Nanobody design against a bacterial Sel1 repeat protein

The target is a bacterial Sel1 repeat family protein, possibly a single domain of it. The binder is a 122-residue nanobody.

Target sequence: MKKWIVFITTILSLCSTVARADVLEDAVEAYQKGNYAQALELLPLIAEEGNAIAQGLLGQMYLRGEGVSQNYQQALKWCRLAGKQGNVNAQANLGLMYGQGKGVTQDYRQAVRWYRLAAK

Starting nanobody: QVQLQESGGGLVQAGGSLRLSCAASGTTEGMRIFGWYRQAPGKERELVAGITSYGYTIYADSVKGRFTISRDNAKNTVYLQMNSLKPEDTAVYYCAVHQLTLSGPRELLRYWGQGTQVTVSS

Predicted structure:
């Protein structure tokens, strides 16, 4: 591959990363301010793309009923996706869900496994 | 409960234009957030453009200035105008909608279209 082709590819990848970070920052800010409807305008698009922070927030919103009605199956779905990517809050929420049987049959062994991942 | 029908894909030469359409049918309650996603062979699906219920638009950096997303709420249809097409735009393009229901339990429901092929030849 020619030197210039590699350079152009690297620049394009960097710009895409920055743009997605800006959108994610807007969604996180809306969530932190309690503007859950505004967060829900942005989070689904970013979470579908695979972003672990967006997935973890969406899972937490379902777990707590923030902006959406509480739904443990949706919380599990999003928390598992985020937790598999190392999102600490999602891993802690999975530990809580398995330990308390929220959306899953109570399973202390699974709860410990997720809590240990979150503590790393 | 929501069905999405994409159209407008096809074969086009580099530098050309295509307009994709996605008509949503079924229940129309709640807020709707539309997205166009694409998946090239051997790559992961990526968001190309999104438009929120109040008209806020989001674009991938790789398509900014070339693609325009719009919606016609009366027709429940979203459009993707694709100009200055490049071979790297070749992919299956998928329409998606996320619908936040407002009657009864608040649920965020997601629906996908079947996809439409866009091929850009050099």
């Amino acid at each position: 591959m020619k030197k210039w082709i590699v350079f152009i590819t690297t620049i394009l990848s960097l710009c895409s990363t920055v743009a997605r970070a800006d959108v994610l920052e807007d969604a996180v800010e809306a969530y932190q301010k309690g503007n859950y409807a505004q967060a829900l305008e942005l989070l689904p698009l970013i979470a579908e793309e695979g972003n672990a922070i967006a997935q973890g927030l969406l899972g937490q919103m379902y777990l707590r009923g923030e902006g959406v009605s509480q739904n443990y199956q949706q919380a599990l779905k999003w928390c598992r996706l985020a937790g598999k990517q190392g999102n600490v809050n999602a891993q802690a929420n999975l530990g809580l869900m398995y330990g308390q049987g929220k959306g899953v049959t109570q399973d202390y062994r699974q709860a410990v496994r997720w809590y240990r991942l979150a503590a790393k | 409960q929501v069905q999405l029908q994409e159209s407008g894909g096809g074969l086009v030469q580099a530098g050309g234009s295509l307009r994709l359409s996605c008509a949503a049918s079924g229940t129309t309650e709640g807020m709707r957030i539309f997205g166009w996603y694409r998946q090239a062979p051997g790559k992961e699906r990526e968001l190309v453009a999104g438009i929120t219920s109040y008209g806020y638009t989001i674009y991938a950096d790789s398509v900014k200035g070339r693609f325009t997303i719009s919606r016609d709420n009366a027709k429940n249809t979203v459009y993707l105008q694709m100009n200055s097409l490049k071979p790297e735009d070749t992919a299956v393009y998928y329409c998606a909608v996320h619908q936040l229901t407002l009657s009864g339990p608040r649920e965020l429901l997601r629906y996908w279209g079947q996809g439409t092929q866009v091929t850009v030849s050099s």

The target site is mostly helical. It combines acidic residues (D22, D26, E41, E48, E49) with nonpolar ones (V23, L40, L42, P44, L45) and includes a loop stretch, G67 to S69. Numbering runs sequentially along each chain and follows no antibody scheme.

Every structure and outcome here is computed, and none comes from a binding measurement. Each mutant is built on the best design so far, called the template, and compared with it. Changes are always in the binder.

1. Q: What does Y56R in CDR2 do? A: Predicted affinity rises, and this mutant becomes the template. Y56 rests against target L42, whereas R56 forms a salt bridge with target D26. A long, positive side chain apparently suits this acidic patch better than an aromatic ring does.

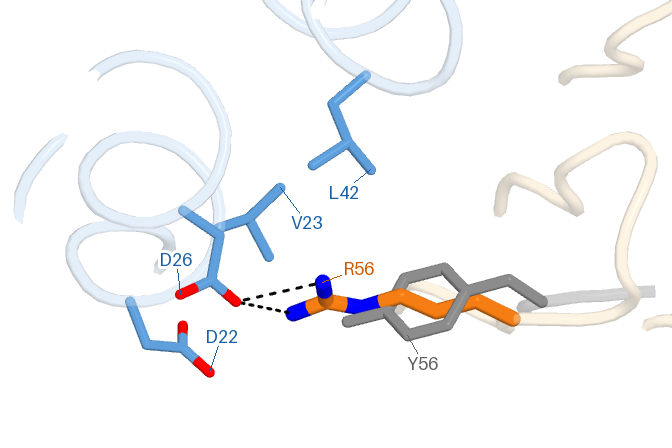
Y56R is shown with the old side chain in gray, the new one in orange, and target D22, V23, D26 and L42 in blue. In every panel, a dashed line is a polar contact in that particular model; a bond that most other predictions lack is treated as absent in the text.

2. Q: What happens with Y54H in CDR2 plus H98V and R106Y in CDR3? A: Predicted affinity falls sharply, so the template stays. In the template, Y54 touches target E41 and H98 touches target P44, while R106 lies against target V68 and makes backbone hydrogen bonds with target S69. The mutant cannot be placed reliably on the target, so its contacts are unknown, and no single change can be blamed.

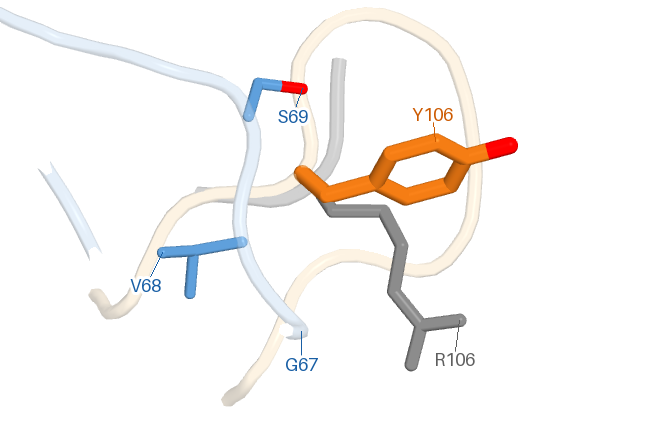
R106Y is shown beside target G67, V68 and S69.

3. Q: How does G35E in CDR1 fare together with R106Y? A: There is a large fall in predicted affinity, and both changes are dropped. Again no dependable binding arrangement emerges. G35 only grazes target L45, so glutamate may force bulk and charge against a nonpolar spot. Tyrosine may also disturb the hold of R106 on the target loop, but the two effects cannot be separated.

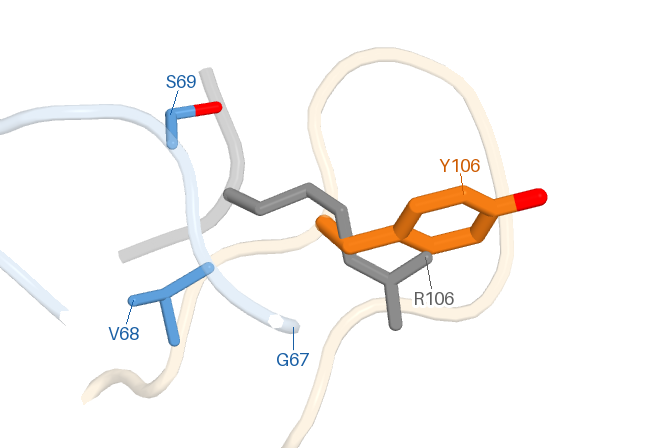
Target G67, V68 and S69 are drawn with R106Y.

4. Q: What follows from R32L in CDR1? A: Predicted affinity rises, and L32 joins the template. Neither the arginine nor the leucine keeps a steady contact with the target, so the contacts do not explain the gain.

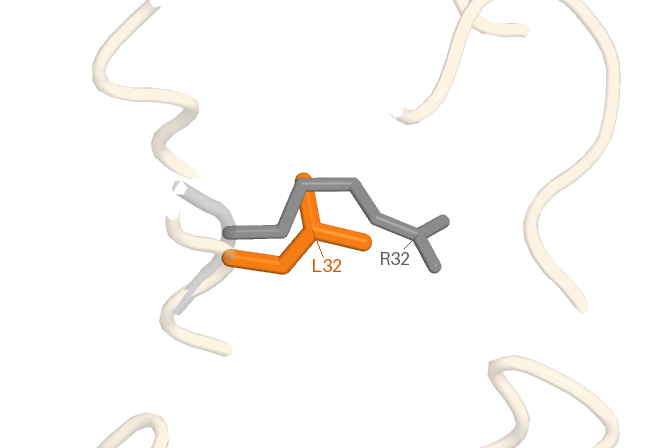
R32L is shown with no target residue near enough to draw.

5. Q: What about I58L in CDR2 with L109I and R110K in CDR3? A: Together they raise predicted affinity, and all three are kept. In the template I58 touches target V23, and L58 reaches target L45 as well. Position 109 has no lasting contact either way. K110 preserves the salt bridge to target E48 without the arginine's close approach to the positive target K77. Binder Y37 and H98 gain hydrogen bonds to E48, although H98 no longer packs against it and binder Y59 loses a backbone hydrogen bond to target R20. Better nonpolar fit and less repulsion may both contribute.

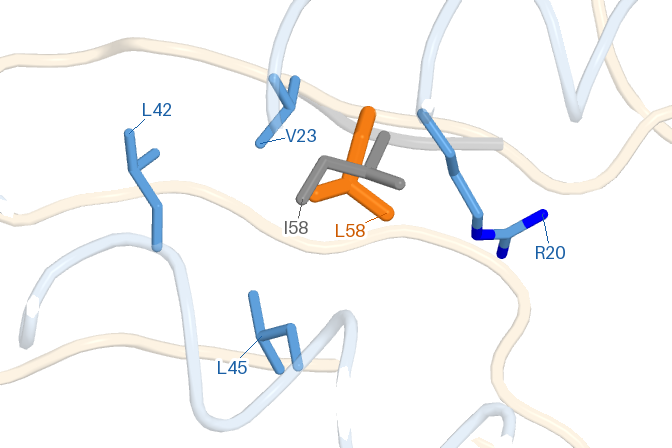
I58L is shown with target R20, V23, L42 and L45.

6. Q: How does R56H in CDR2 compare with the template? A: Predicted affinity falls, and R56 stays. Histidine keeps the contact with target V23 and adds target L42, but gives up the salt bridge to target D26. Being shorter and mostly uncharged, it is probably a poorer partner for the acidic patch.

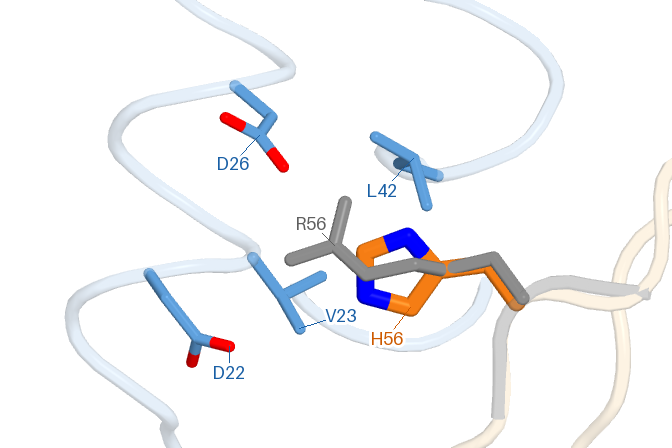
R56H is shown with target D22, V23, D26 and L42.

7. Q: What results from T52H in CDR2 with R106N and L108I in CDR3? A: Predicted affinity falls steeply, and none is kept. In the template, T52 sits against target E41 and L42, R106 follows the target loop from G67 to S69, and L108 covers target P44. The mutant has no trustworthy placement, so it is unclear which of these contacts suffers.

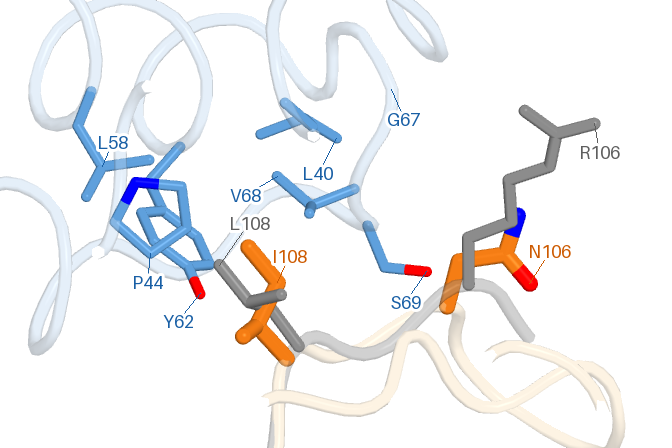
R106N and L108I are shown with target residues including L40, P44, Y62, V68 and S69.

8. Q: What is the effect of T52Y in CDR2? A: It lowers predicted affinity, so T52 remains. Tyrosine keeps the contacts with target E41 and L42 and adds target L45, while binder Y59 regains its backbone bond to target R20. However, binder L58 loses L45, and binder M31 loses target A37 and E41. The large ring may win its extra contact by displacing other parts of the binder.

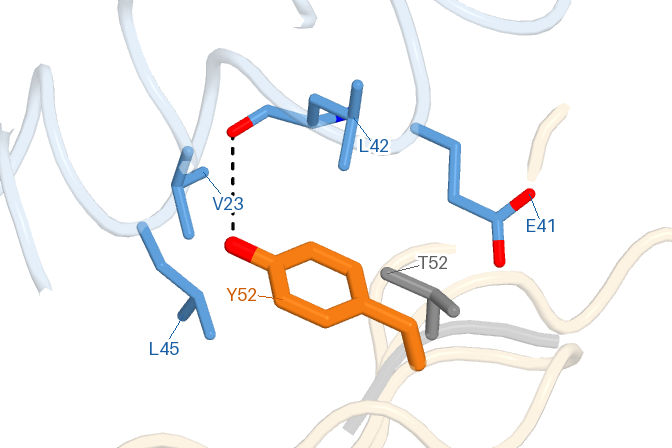
T52Y is shown with target V23, E41, L42 and L45.

9. Q: What do S53R and Y54M do in CDR2? A: Predicted affinity falls, and the template stands. S53 hydrogen-bonds to target E41 through both backbone and side chain, and R53 replaces these bonds with packing and a salt bridge. M54 only brushes E41, where Y54 rests against it. Binder L32 gains target L40, but binder M31 loses target A37 and E41, and binder R106 loses target G67. The new charge pair seems not to make up for these losses.

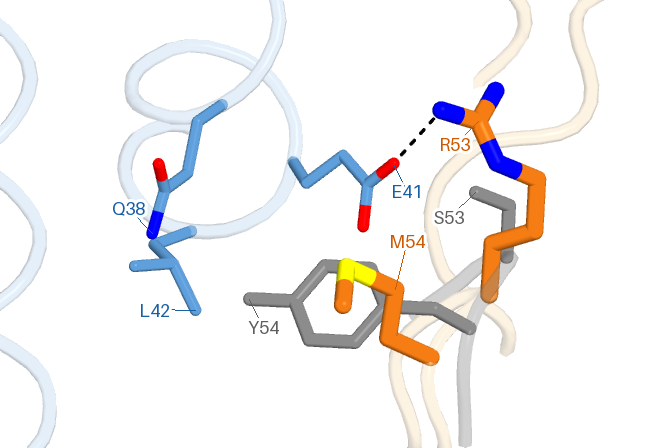
S53R and Y54M are shown with target Q38, E41 and L42.

10. Q: How does I33S in CDR1 fare with H98Y in CDR3? A: Predicted affinity rises, and both enter the template. I33 lies against target E41 and L45. S33 gives up L45 but stays on E41 and adds hydrogen bonds to it, including one to its backbone. Y98 keeps the histidine's contact with target P44 and hydrogen bond to target E48, and also reaches L45. Binder L32 now meets target L40 and E41, as binder M31 leaves target A37 and E41. The changes may be complementary, with tyrosine covering the nonpolar surface that serine vacates, but neither is tested alone.

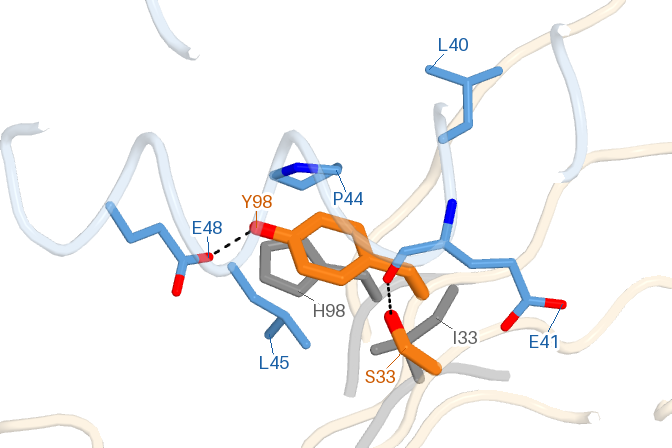
H98Y and I33S are shown with target L40, E41, P44, L45 and E48.

11. Q: What happens when L32R restores the original CDR1 arginine? A: Predicted affinity is essentially unchanged, and the template keeps L32. Arginine still touches target E41, but both it and binder L100 are out of contact with target L40. Those contacts seem to matter little here, and the advantage of leucine in mutant 4 may depend on the surrounding sequence.

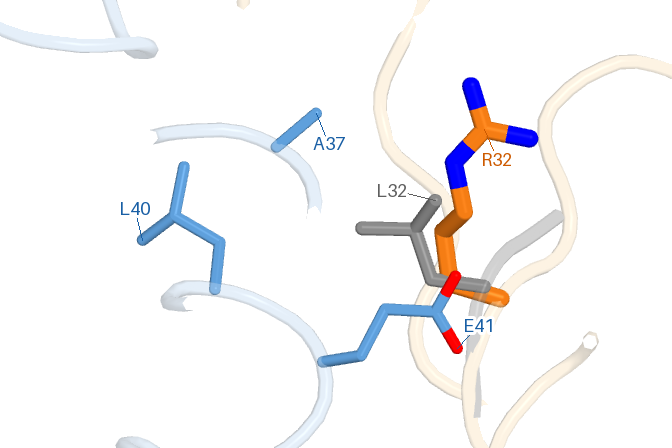
L32R is shown with target A37, L40 and E41.

12. Q: What comes of Y54S in CDR2 with Y98R in CDR3? A: The pair lowers predicted affinity and is set aside. S54 trades ring packing against target Q38 and E41 for a hydrogen bond to E41. R98 keeps target P44 and forms a salt bridge with target E48, but loses target L45. Binder R56 gains target L42, while binder S33 and S53 each lose part of their hold on E41. The rings may provide a fit that the new polar contacts cannot replace, though the share of each is unknown.

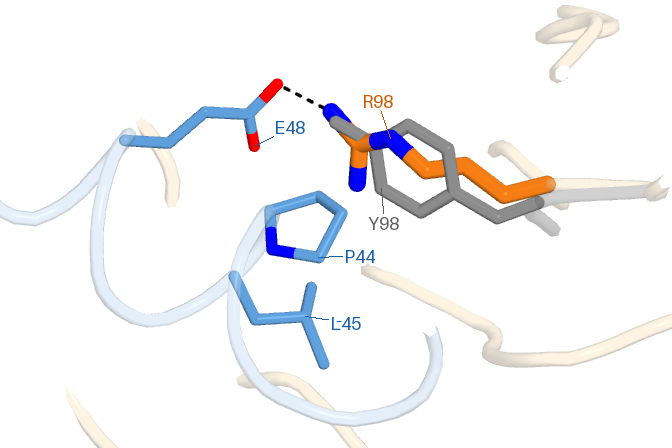
Y98R is shown with target P44, L45 and E48.

13. Q: What does L108P in CDR3 do? A: Predicted affinity falls a long way, so L108 stays. Leucine covers target P44, whereas proline meets target L40 and V68. Binder L32 loses L40 and target E41, and binder L58 loses target L45. Meanwhile binder M31 and L100 reach target A37, and M31 also touches E41. Proline restricts the backbone, so it may reshape CDR3 and shift how the whole binder sits.

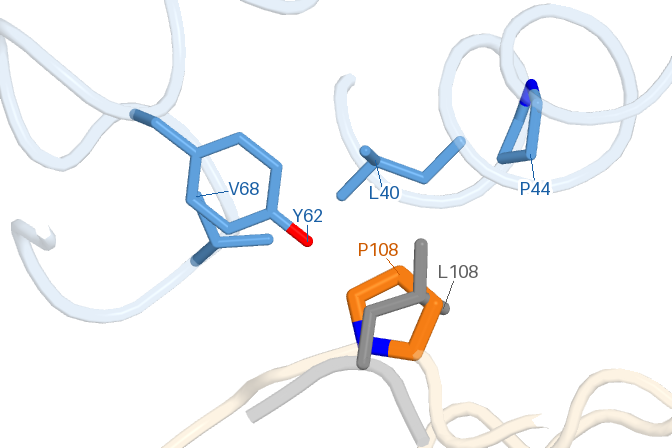
L108P is shown with target L40, P44, Y62 and V68.

14. Q: What happens when R56Y restores the original CDR2 tyrosine? A: Predicted affinity falls, and R56 is retained. In this template, arginine forms salt bridges with target D22 and D26. Tyrosine offers a hydrogen bond to D26 and contact with target V23, and binder K64 comes near the like-charged target R20. Together with mutants 1 and 6, this suggests that positive charge matters at position 56.

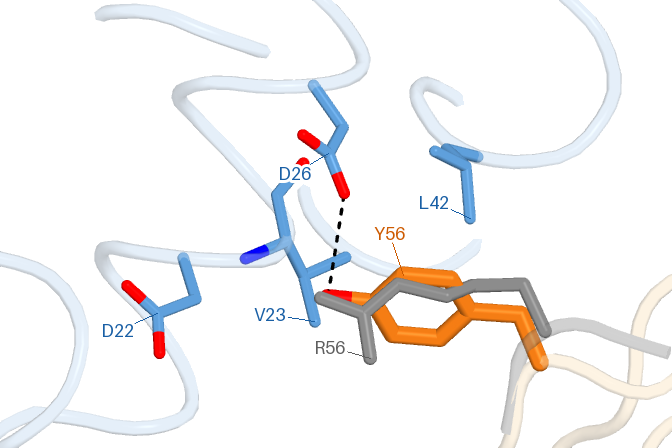
R56Y is shown with target D22, V23, D26 and L42.

15. Q: How does S53Y in CDR2 fare with R106Y in CDR3? A: Predicted affinity falls sharply, and neither is kept. Y53 retains the backbone hydrogen bond to target E41 but lacks the serine's side-chain bond. Y106 keeps target G67 and the backbone pairing with target S69, but loses target V68 and the other bond to S69. Binder L32 and S33 lose their packing, and binder K110 approaches the positive target K77, while binder M31 and L100 gain target A37. Either ring, or both, could be unsettling the interface.

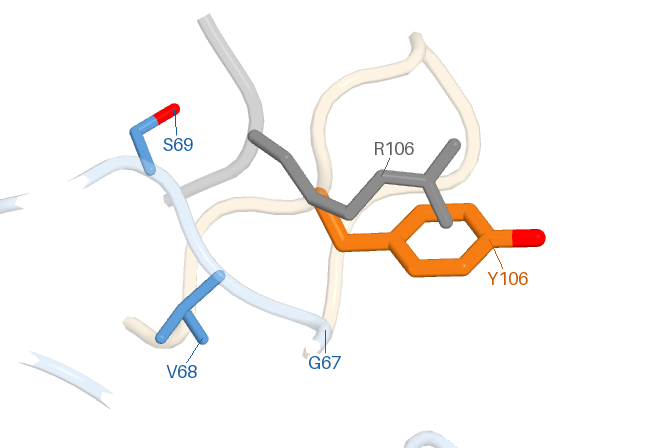
R106Y is shown with target G67, V68 and S69.

The best design overall is mutant 10, which carries R32L, I33S, Y56R, I58L, H98Y, L109I and R110K. Its predicted affinity is far above that of the starting nanobody, and its interface is modelled with confidence.

Final nanobody: QVQLQESGGGLVQAGGSLRLSCAASGTTEGMLSFGWYRQAPGKERELVAGITSYGRTLYADSVKGRFTISRDNAKNTVYLQMNSLKPEDTAVYYCAVYQLTLSGPRELIKYWGQGTQVTVSS

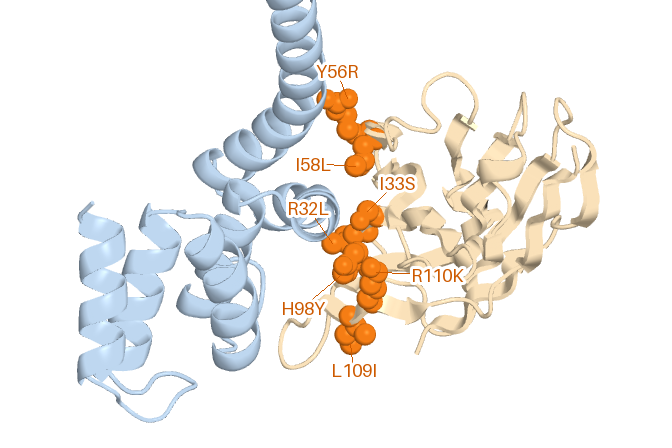
The final complex is shown with the target in pale blue, the binder in pale orange, and side chains that differ from the start as orange spheres.

The predictions favor a binder that meets each acidic part of this target differently. Target D22 and D26 prefer arginine at binder position 56 over tyrosine or histidine, which is the best isolated result. Target E41 is held by small hydroxyl residues, binder S33, T52 and S53, along with the ring of Y54. Target E48 takes a salt bridge from binder K110 and hydrogen bonds from Y37 and Y98.

On the nonpolar surface, the favored design uses leucines and an aromatic ring: binder L47, L58 and Y98 on target L45, and binder Y98 and L108 on target P44. Binder R106 lies along the target loop from G67 to S69. Every mutant that replaces it has much lower predicted affinity, although each carries other changes too. Position 32 tolerates leucine or arginine in the final design.

The predictions argue against proline at 108, a bulky ring at 52 and loss of charge at 56. Less certainly, because the changes come in combinations, they also disfavor large side chains at 53, glutamate at 35 and removal of the rings at 54 and 98. An added salt bridge is not favored in itself when existing packing and hydrogen bonds are lost along with it.